A tryptophan on one of the target's strands is the landmark of this site, with a tyrosine nearby and lysine, arginine and acidic side chains around the edges. The target is single-stranded DNA-binding protein from Gammaproteobacteria, and the binder is a 70-residue minibinder with two helices.

Target sequence: MSTHFYGEGNIGSAPDFREFSNGNNEPRRLLRLNVYFDNPVPTKEGFEDRGGFWAPVEIWHRDAERWATLYQKGMRVLVEGRAVKDDWEDADENERVTFKIEARRAGILPYRIESVVLGAKPPAAEPAENE

Starting binder: SEEALELVQAAIDVVHDAVDFVERAIEEERERAARSGSPEARRRIRRLERVLRALQRLQAALFRIQNRLQ

Structure prediction before any mutation:
């Protein structure tokens, strides 16, 4: 992976779910998080922030709609994936170049979490033996 | 300290509500602009985007403080 990304930050807004048609195949499902990645650097007085940035974090997953109800604003996350170029136009139709993170995974750090309830064991992805 | 962390987290929650409001306002104006195409709608969107960027700078500062305290 030539542009590997690994960072830690906070979710800044409500998670966003999007779905895209894919011809006759299952739709592609996207979870989009807006994350501030800080950069605290240890010093002899404690820590100094050497610069941080906002970036969109994109997670493609069949369960993205459900996951959008599980990730919440303010959660701290560890994100592992790829940094990729993200071209877009603003309201004046000027091109802008930013980057986004195509995440392989985003792990929730448990700050401010008071409880977690695990769901029932999911059924097998295919009915290999049924029993 | 526990008191300082609680204050920062309360501030984060308040700022988040403001972010949600501004983001919804931007979405609504984009829908209006798509129907009308008016330069006035585009100007309103730019003003709202400036407000959102200011809120995001405040969020960033609060997240940095929270992370140092927790």
């Amino acid at each position: 992976m030539s542009t590997h990304f690994y960072g830690e930050g906070n979710i800044g807004s409500a998670p966003d779910f999007r779905e895209f048609s894919n011809g006759n195949n299952e739709p592609r499902r996207l979870l989009r998080l807006n994350v501030y990645f800080d950069n605290p650097v240890p010093t002899k007085e404690g820590f100094e922030d050497r610069g941080g940035f906002w970036a969109p974090v994109e997670i493609w997953h069949r369960d993205a709609e459900r996951w959008a109800t599980l990730y919440q604003k303010g959660m701290r996350v560890l994100v592992e994936g790829r940094a990729v170029k993200d071209d877009w136009e603003d309201a004046d139709e000027n091109e802008r170049v930013t980057f986004k993170i195509e995440a392989r995974r985003a792990g929730i750090l448990p700050y401010r979490i008071e409880s977690v309830v695990l769901g029932a064991k999911p059924p097998a992805a295919e009915p290999a033996e049924n029993e | 300290s526990e008191e300082a962390l609680e204050l920062v987290q309360a501030a984060i929650d308040v700022v988040h509500d403001a972010v949600d409001f501004v983001e919804r306002a931007i979405e609504e104006e984009r829908e209006r602009a798509a129907r009308s195409g008016s330069p006035e709608a585009r100007r309103r969107i730019r003003r709202l985007e400036r407000v959102l960027r200011a809120l995001q700078r405040l969020q960033a500062a609060l997240f940095r403080i929270q992370n140092r305290l927790q």

All structures and binding changes here are a computational model's predictions, not observations. Each step mutates the reference, meaning the best design so far.

## Step 1: Q9W

Binder Q9, on helix 1, rests against target R112. Q9W is predicted to leave affinity for the target about where it is. The tryptophan leans on the same arginine and finds no other partner, so its extra surface seems to add little. The starting design remains the reference.

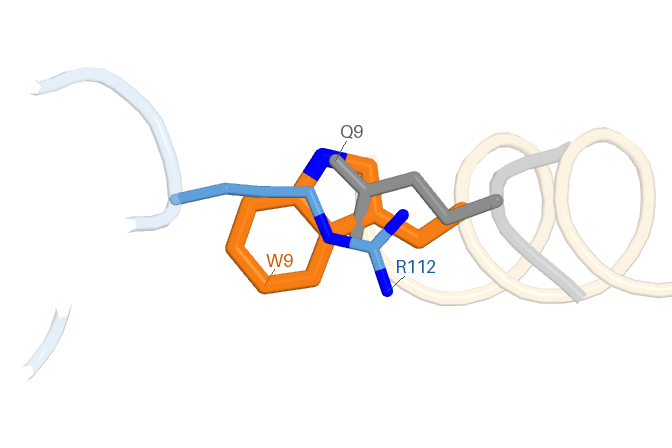
Q9W beside target R112, with the old side chain in gray, the new one in orange and target residues in blue. Dashes in these pictures mark polar contacts in a single prediction; the text goes by what most predictions agree on, which may be fewer bonds.

## Step 2: Q66E

Binder Q66, on helix 2, only grazes target N10 and R112. Q66E yields a binder that is expected to grip the target more firmly than the reference. The glutamate grazes the same residues, so direct contacts don't explain the gain, though a negative charge near R112 could help at a distance. Q66E is carried forward.

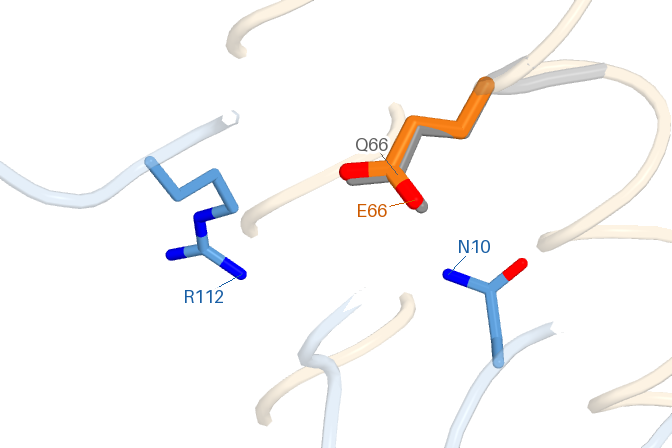
Q66E with target N10 and R112.

## Step 3: Q9R+H16A

Binder Q9 lies against target R112, and binder H16 against target G12 and K73. Following Q9R+H16A, the binder is predicted to bind more tightly, and both mutations are kept.

R9 still touches R112 despite their like charges, while A16 touches only K73. Binder D17 regains a salt bridge to K73 and binder Q59 settles against G12, although binder R64 loses its packing with target Y36. Removing the histidine may give its neighbors room, but neither mutation is tested alone.

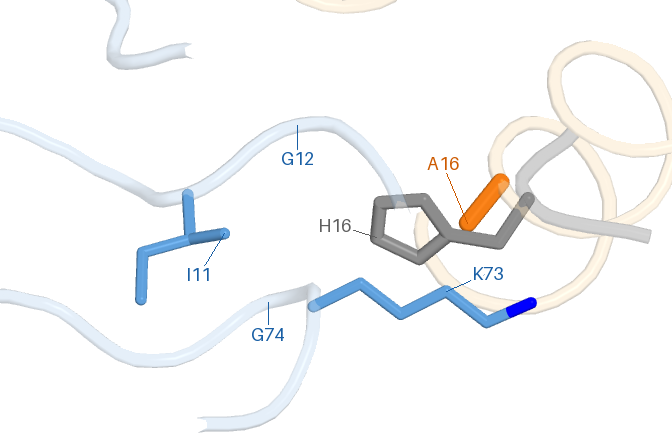
H16A among target I11, G12, K73 and G74.

## Step 4: D17E

Binder D17 forms a salt bridge with target K73. Given D17E, computed binding stays about level. Glutamate makes the same bridge, presumably because the flexible lysine can meet an acid of either length. The reference keeps D17.

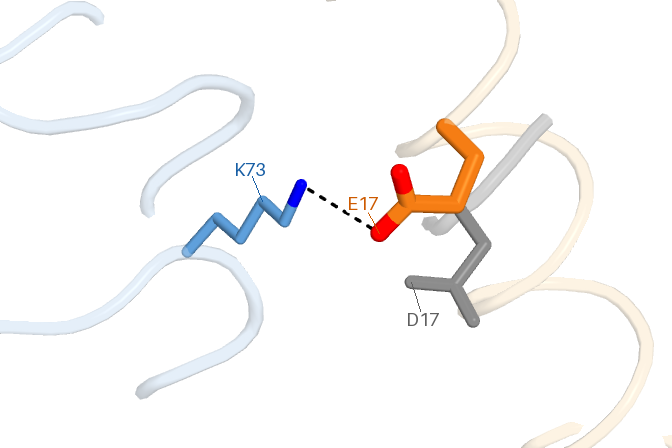
D17E next to target K73.

## Step 5: E23T+F63L

Binder E23 brushes target S13, and binder F63 covers target N10, G12 and Y36. With E23T+F63L, the binder is expected to bind about as strongly as the reference, and neither mutation is kept.

T23 has no lasting contact, and L63 holds N10 and Y36 while trading G12 for W54, the landmark tryptophan. Elsewhere on the binder, R64 regains its packing with Y36, D20 loses packing with K73, and N67 loses a hydrogen bond to target R76. The changes may cancel, with leucine a workable hydrophobic substitute.

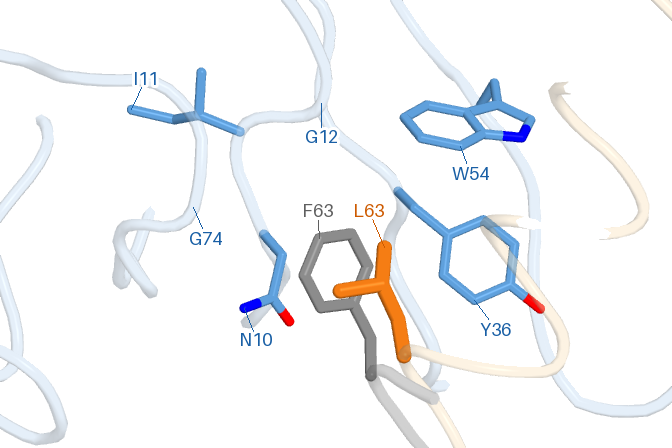
F63L with target N10, G12, Y36 and W54.

## Step 6: E2R

Binder E2, at the start of helix 1, has no regular partner on the target. E2R leaves predicted affinity essentially as it is. The arginine finds no partner either, so this charge reversal is probably too remote to matter. The reference is unchanged.

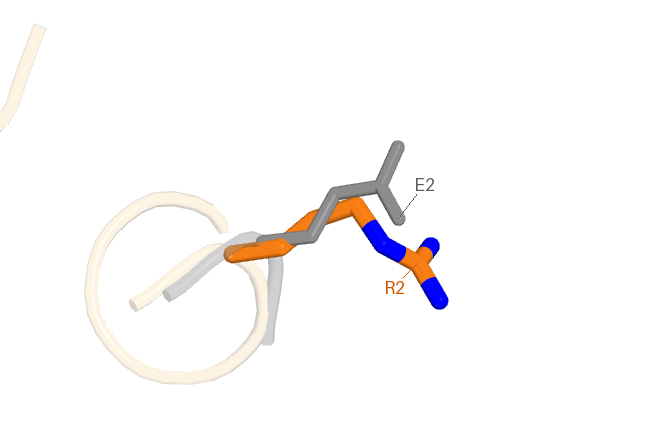
E2R, with no target residue near enough to draw.

## Step 7: E31R+A54G+A61P

Binder E31, A54 and A61 all sit clear of the target. E31R+A54G+A61P yields a binder with about the same modelled grip as the reference, and it is not adopted.

The new residues also stay clear. Binder F63 picks up target W54 and binder E66 hydrogen-bonds to N10, while Q59 loses packing with G12. Glycine and proline usually destabilize helices, so a level prediction is no assurance of good folding.

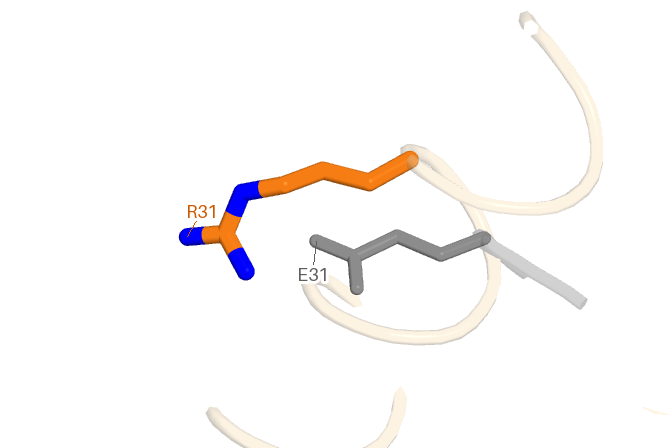
E31R, with no target residue close enough to show.

## Step 8: E2R+E23K+E49Y

Binder E2 and E49 make no sustained contact, and E23 skims target S13. Following E2R+E23K+E49Y, binding is predicted to be tighter, and this becomes the reference.

K23 hydrogen-bonds to S13. Y49 lies against target N94 and E95 and hydrogen-bonds to E95. Binder R30 also gains a salt bridge to target D90, and binder R53 a hydrogen bond to the N94 backbone. That target loop is acidic, so replacing a glutamate with tyrosine plausibly removes repulsion while adding contact. R2 touches nothing and was neutral alone, which points to K23, Y49 or both.

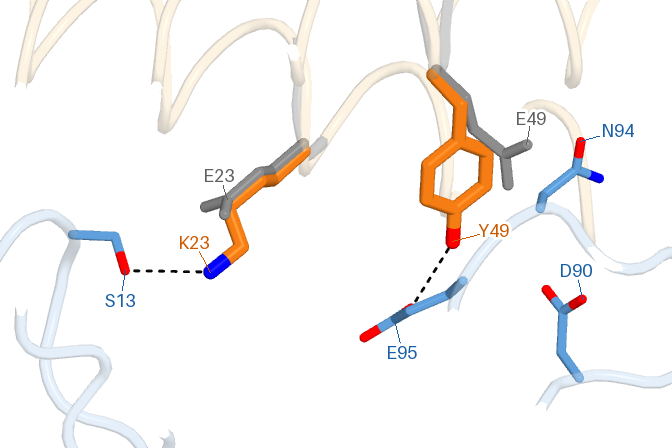
E49Y and E23K with target S13, D90, N94 and E95, the old binder laid onto the new pose.

## Step 9: D13I+D17Q+A60V

Binder D13 and D17 form salt bridges with target R112 and K73 respectively, and binder A60 sits against target Y36. Given D13I+D17Q+A60V, predicted binding drops sharply, and the mutations are discarded.

I13 only skims K73 and R112, Q17 only skims K73, and V60 touches W54 as well as Y36. Binder R9 gains a hydrogen bond to the target Y111 backbone, but the R30 bridge to D90, F63 packing with G12 and the R64 hydrogen bond to Y36 all go. Neutralizing both acids is a likely cause, though the bulkier valine may contribute.

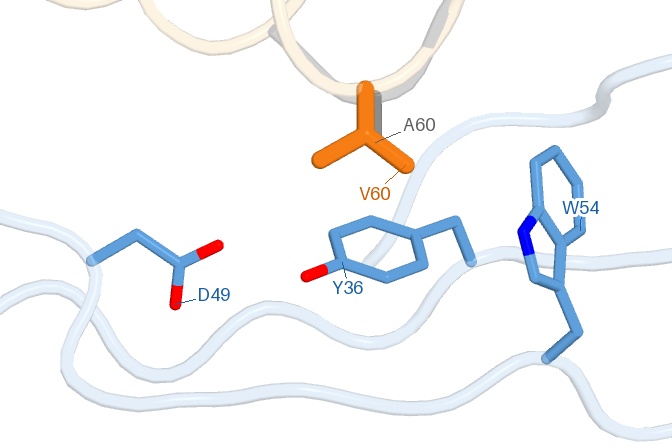
A60V with target Y36, D49 and W54.

## Step 10: A16E

Binder A16 rests against target K73. With A16E, the binder is expected to bind less strongly, so alanine stays.

E16 keeps that contact and hydrogen-bonds to the target G74 backbone, and binder K23 now lies against S13. These additions don't explain the loss. One possibility is that the glutamate gives up water in a confined spot without earning a salt bridge.

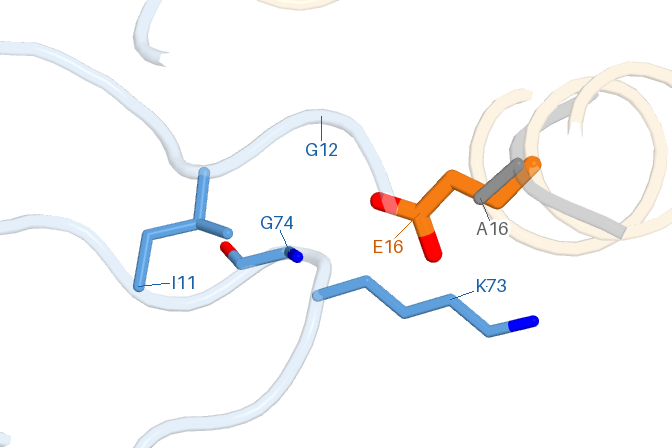
A16E among target I11, G12, K73 and G74.

## Step 11: R30Y+A60Y+F63T

Binder R30 pairs with target D90, A60 touches Y36, and F63 spans N10, G12 and Y36. R30Y+A60Y+F63T greatly weakens predicted affinity and is dropped.

The model cannot place this variant reliably, so its contacts are unknown. Losing a charge pair, crowding position 60 and shrinking the hydrophobic side chain at 63 could each hurt, but their shares can't be separated.

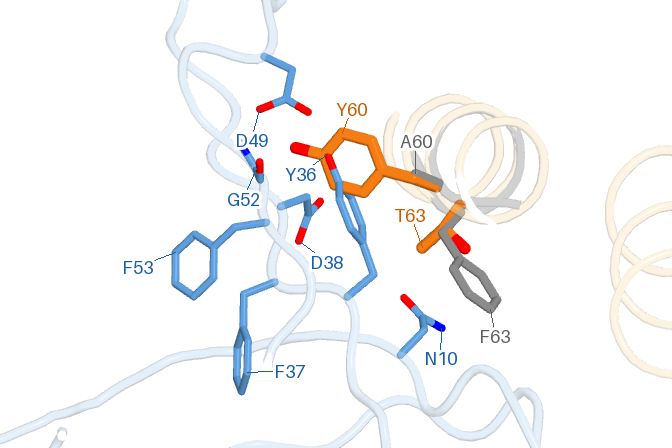
F63T and A60Y near target N10, Y36, D38 and D49, the variant laid onto the earlier design's pose.

## Step 12: A60D

Binder A60 meets the aromatic side chain of target Y36. A60D yields a binder computed to grip less firmly, and the reference stands.

D60 touches Y36 and W54, while binder N67 loses its hydrogen bond to R76. A carboxylate is probably a poor fit against these rings. Valine and tyrosine here also belonged to variants with weaker predicted binding, which is consistent with a preference for a small, nonpolar residue.

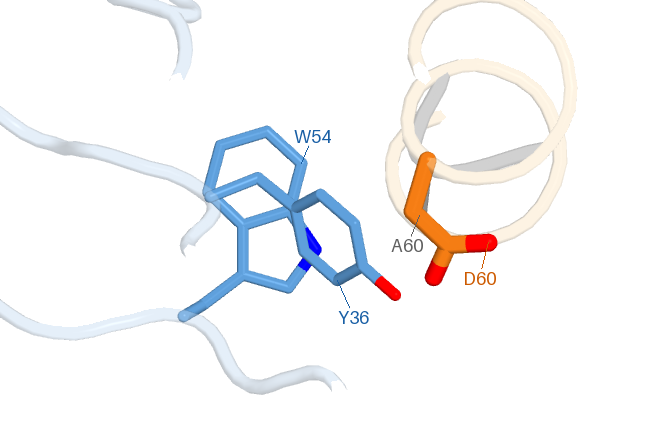
A60D with target Y36 and W54.

## Step 13: D20W

Binder D20 nestles against target S13, A14 and K73, hydrogen-bonding to the A14 backbone and forming a salt bridge with K73. Following D20W, the binder is predicted to bind far less tightly, so D20 stays.

The tryptophan keeps no stable hold on the target. A short carboxylate can serve both a backbone amide and a lysine, and a bulky indole evidently cannot replace it.

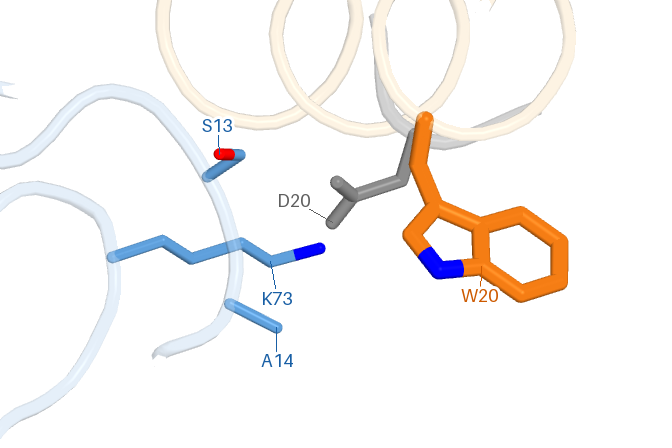
D20W near target S13, A14 and K73.

## Step 14: Q56N

Binder Q56 lies against target W54. Given Q56N, modelled binding stays roughly level. Asparagine keeps that contact and shows a backbone hydrogen bond with W54, as glutamine did in the starting design. Either amide seems adequate, and the reference retains Q56.

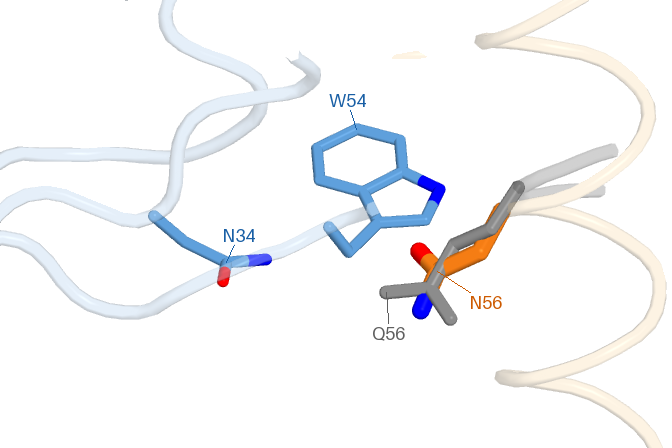
Q56N with target N34 and W54.

## Step 15: P39E

Binder P39, at the start of helix 2, is off the interface. With P39E, the binder is expected to bind about as strongly as before. The glutamate doesn't engage the target either, which fits the lack of change. It is not kept.

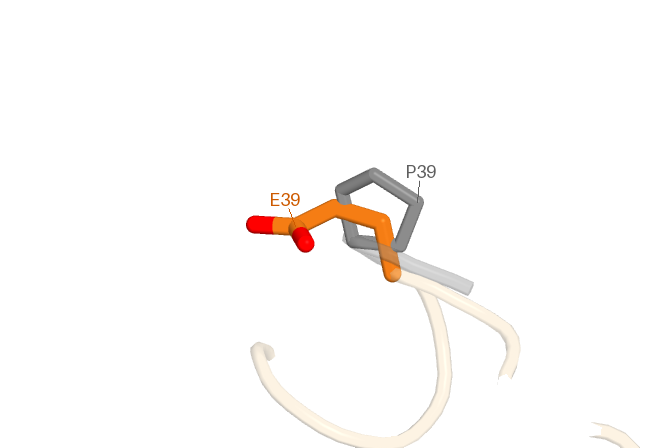
P39E, with no target residue within drawing range.

## Step 16: D13A

Binder D13 makes a salt bridge with target R112. D13A weakens predicted affinity and is not carried forward.

Alanine has no consistent contact with the target. This isolates one of the positions changed in step 9 and suggests that the charge pair matters, perhaps especially with the binder's own positive R9 so close to R112.

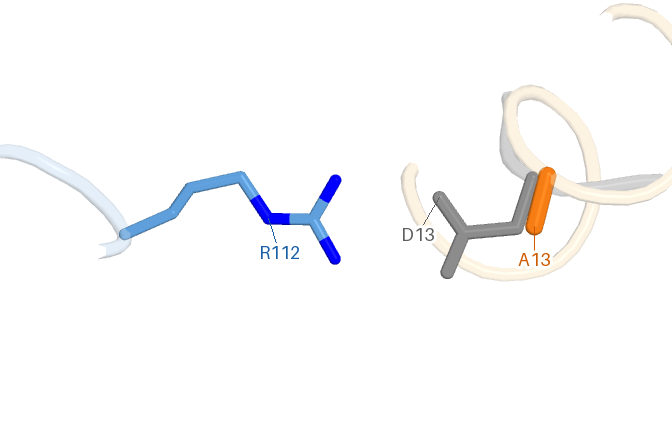
D13A beside target R112.

## Step 17: R9Q+Y49E+E66Q

Binder R9 touches target R112, Y49 engages N94 and E95, and E66 grazes N10 and R112. R9Q+Y49E+E66Q, which restores the starting residues at these positions, yields a binder predicted to grip less firmly. The reference stays.

Q9 and Q66 touch what their predecessors did, but E49 only brushes target A91. Binder R30 and R53 lose their links to D90 and N94, and D20 loses packing with K73. This fits Y49 securing the acidic loop, although undoing the favorable Q66E may also account for the loss.

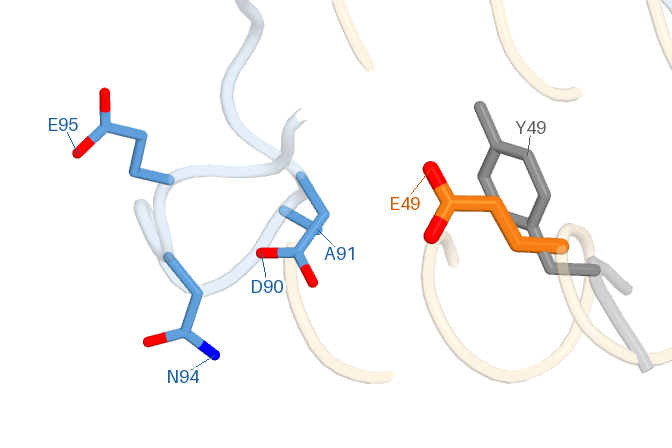
Y49E with target D90, A91, N94 and E95.

## Step 18: V19W+D20G+R53L

Binder V19 lightly contacts target G12 and S13, D20 engages S13, A14 and K73, and R53 hydrogen-bonds to the N94 backbone. Following V19W+D20G+R53L, predicted binding is far weaker, and the variant is rejected.

W19 rests on S13, but G20 and L53 are disengaged. Binder K23 loses its hydrogen bond to S13, R30 its bridge to D90, and Y49 its packing with N94. Since both large and tiny replacements for D20 accompany steep losses, the missing carboxylate is a likely factor, though the other mutations may share the blame.

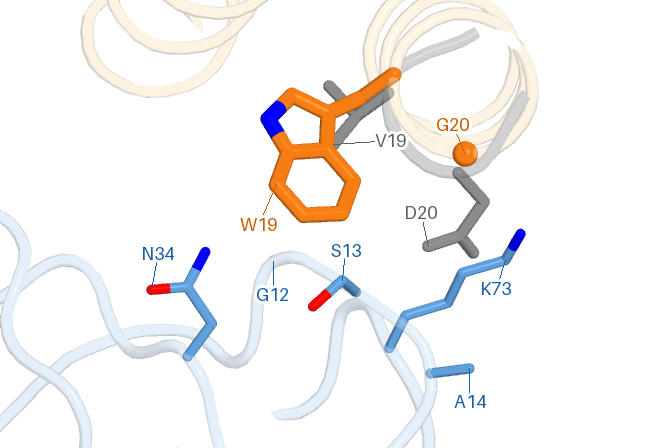
D20G and V19W with target G12, S13, A14 and K73.

## What this target wants

The best design comes from step 8 and carries E2R+Q9R+H16A+E23K+E49Y+Q66E. It is predicted to bind far better than the start, with a confidently modelled interface.

Final binder: SREALELVRAAIDVVADAVDFVKRAIEEERERAARSGSPEARRRIRRLYRVLRALQRLQAALFRIENRLQ

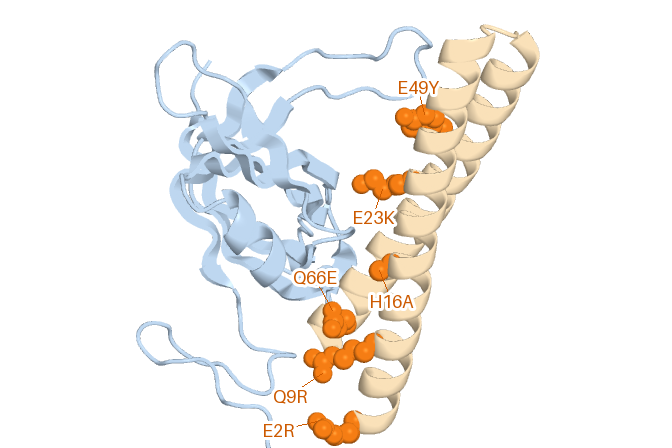
The final complex, with the target in pale blue, the binder in pale orange and side chains that differ from the start as orange spheres.

On binder helix 1, the predictions favor acids facing the target's basic residues. D20, which meets K73 and the A14 backbone, has the strongest support, followed by D13 opposite R112. Position 17 accepts aspartate or glutamate against K73, while position 16 does better with alanine than glutamate.

On helix 2, they favor alanine at 60 against target Y36, a sizeable hydrophobic residue at 63, either amide at 56 against W54, and glutamate at 66. Binder Q59, R64 and N67 supply hydrogen bonds around this patch but are never mutated. The target's acidic loop, from D90 to E95, appears to suit binder Y49 together with R30, R42 and R53, and K23 reaches target S13, although none of these is tested alone.

The predictions argue against removing the acids at 13 and 20, placing acids at 16 or 60 and, less certainly, adding bulk at 60. Mutations away from the interface bring no predicted gain by themselves.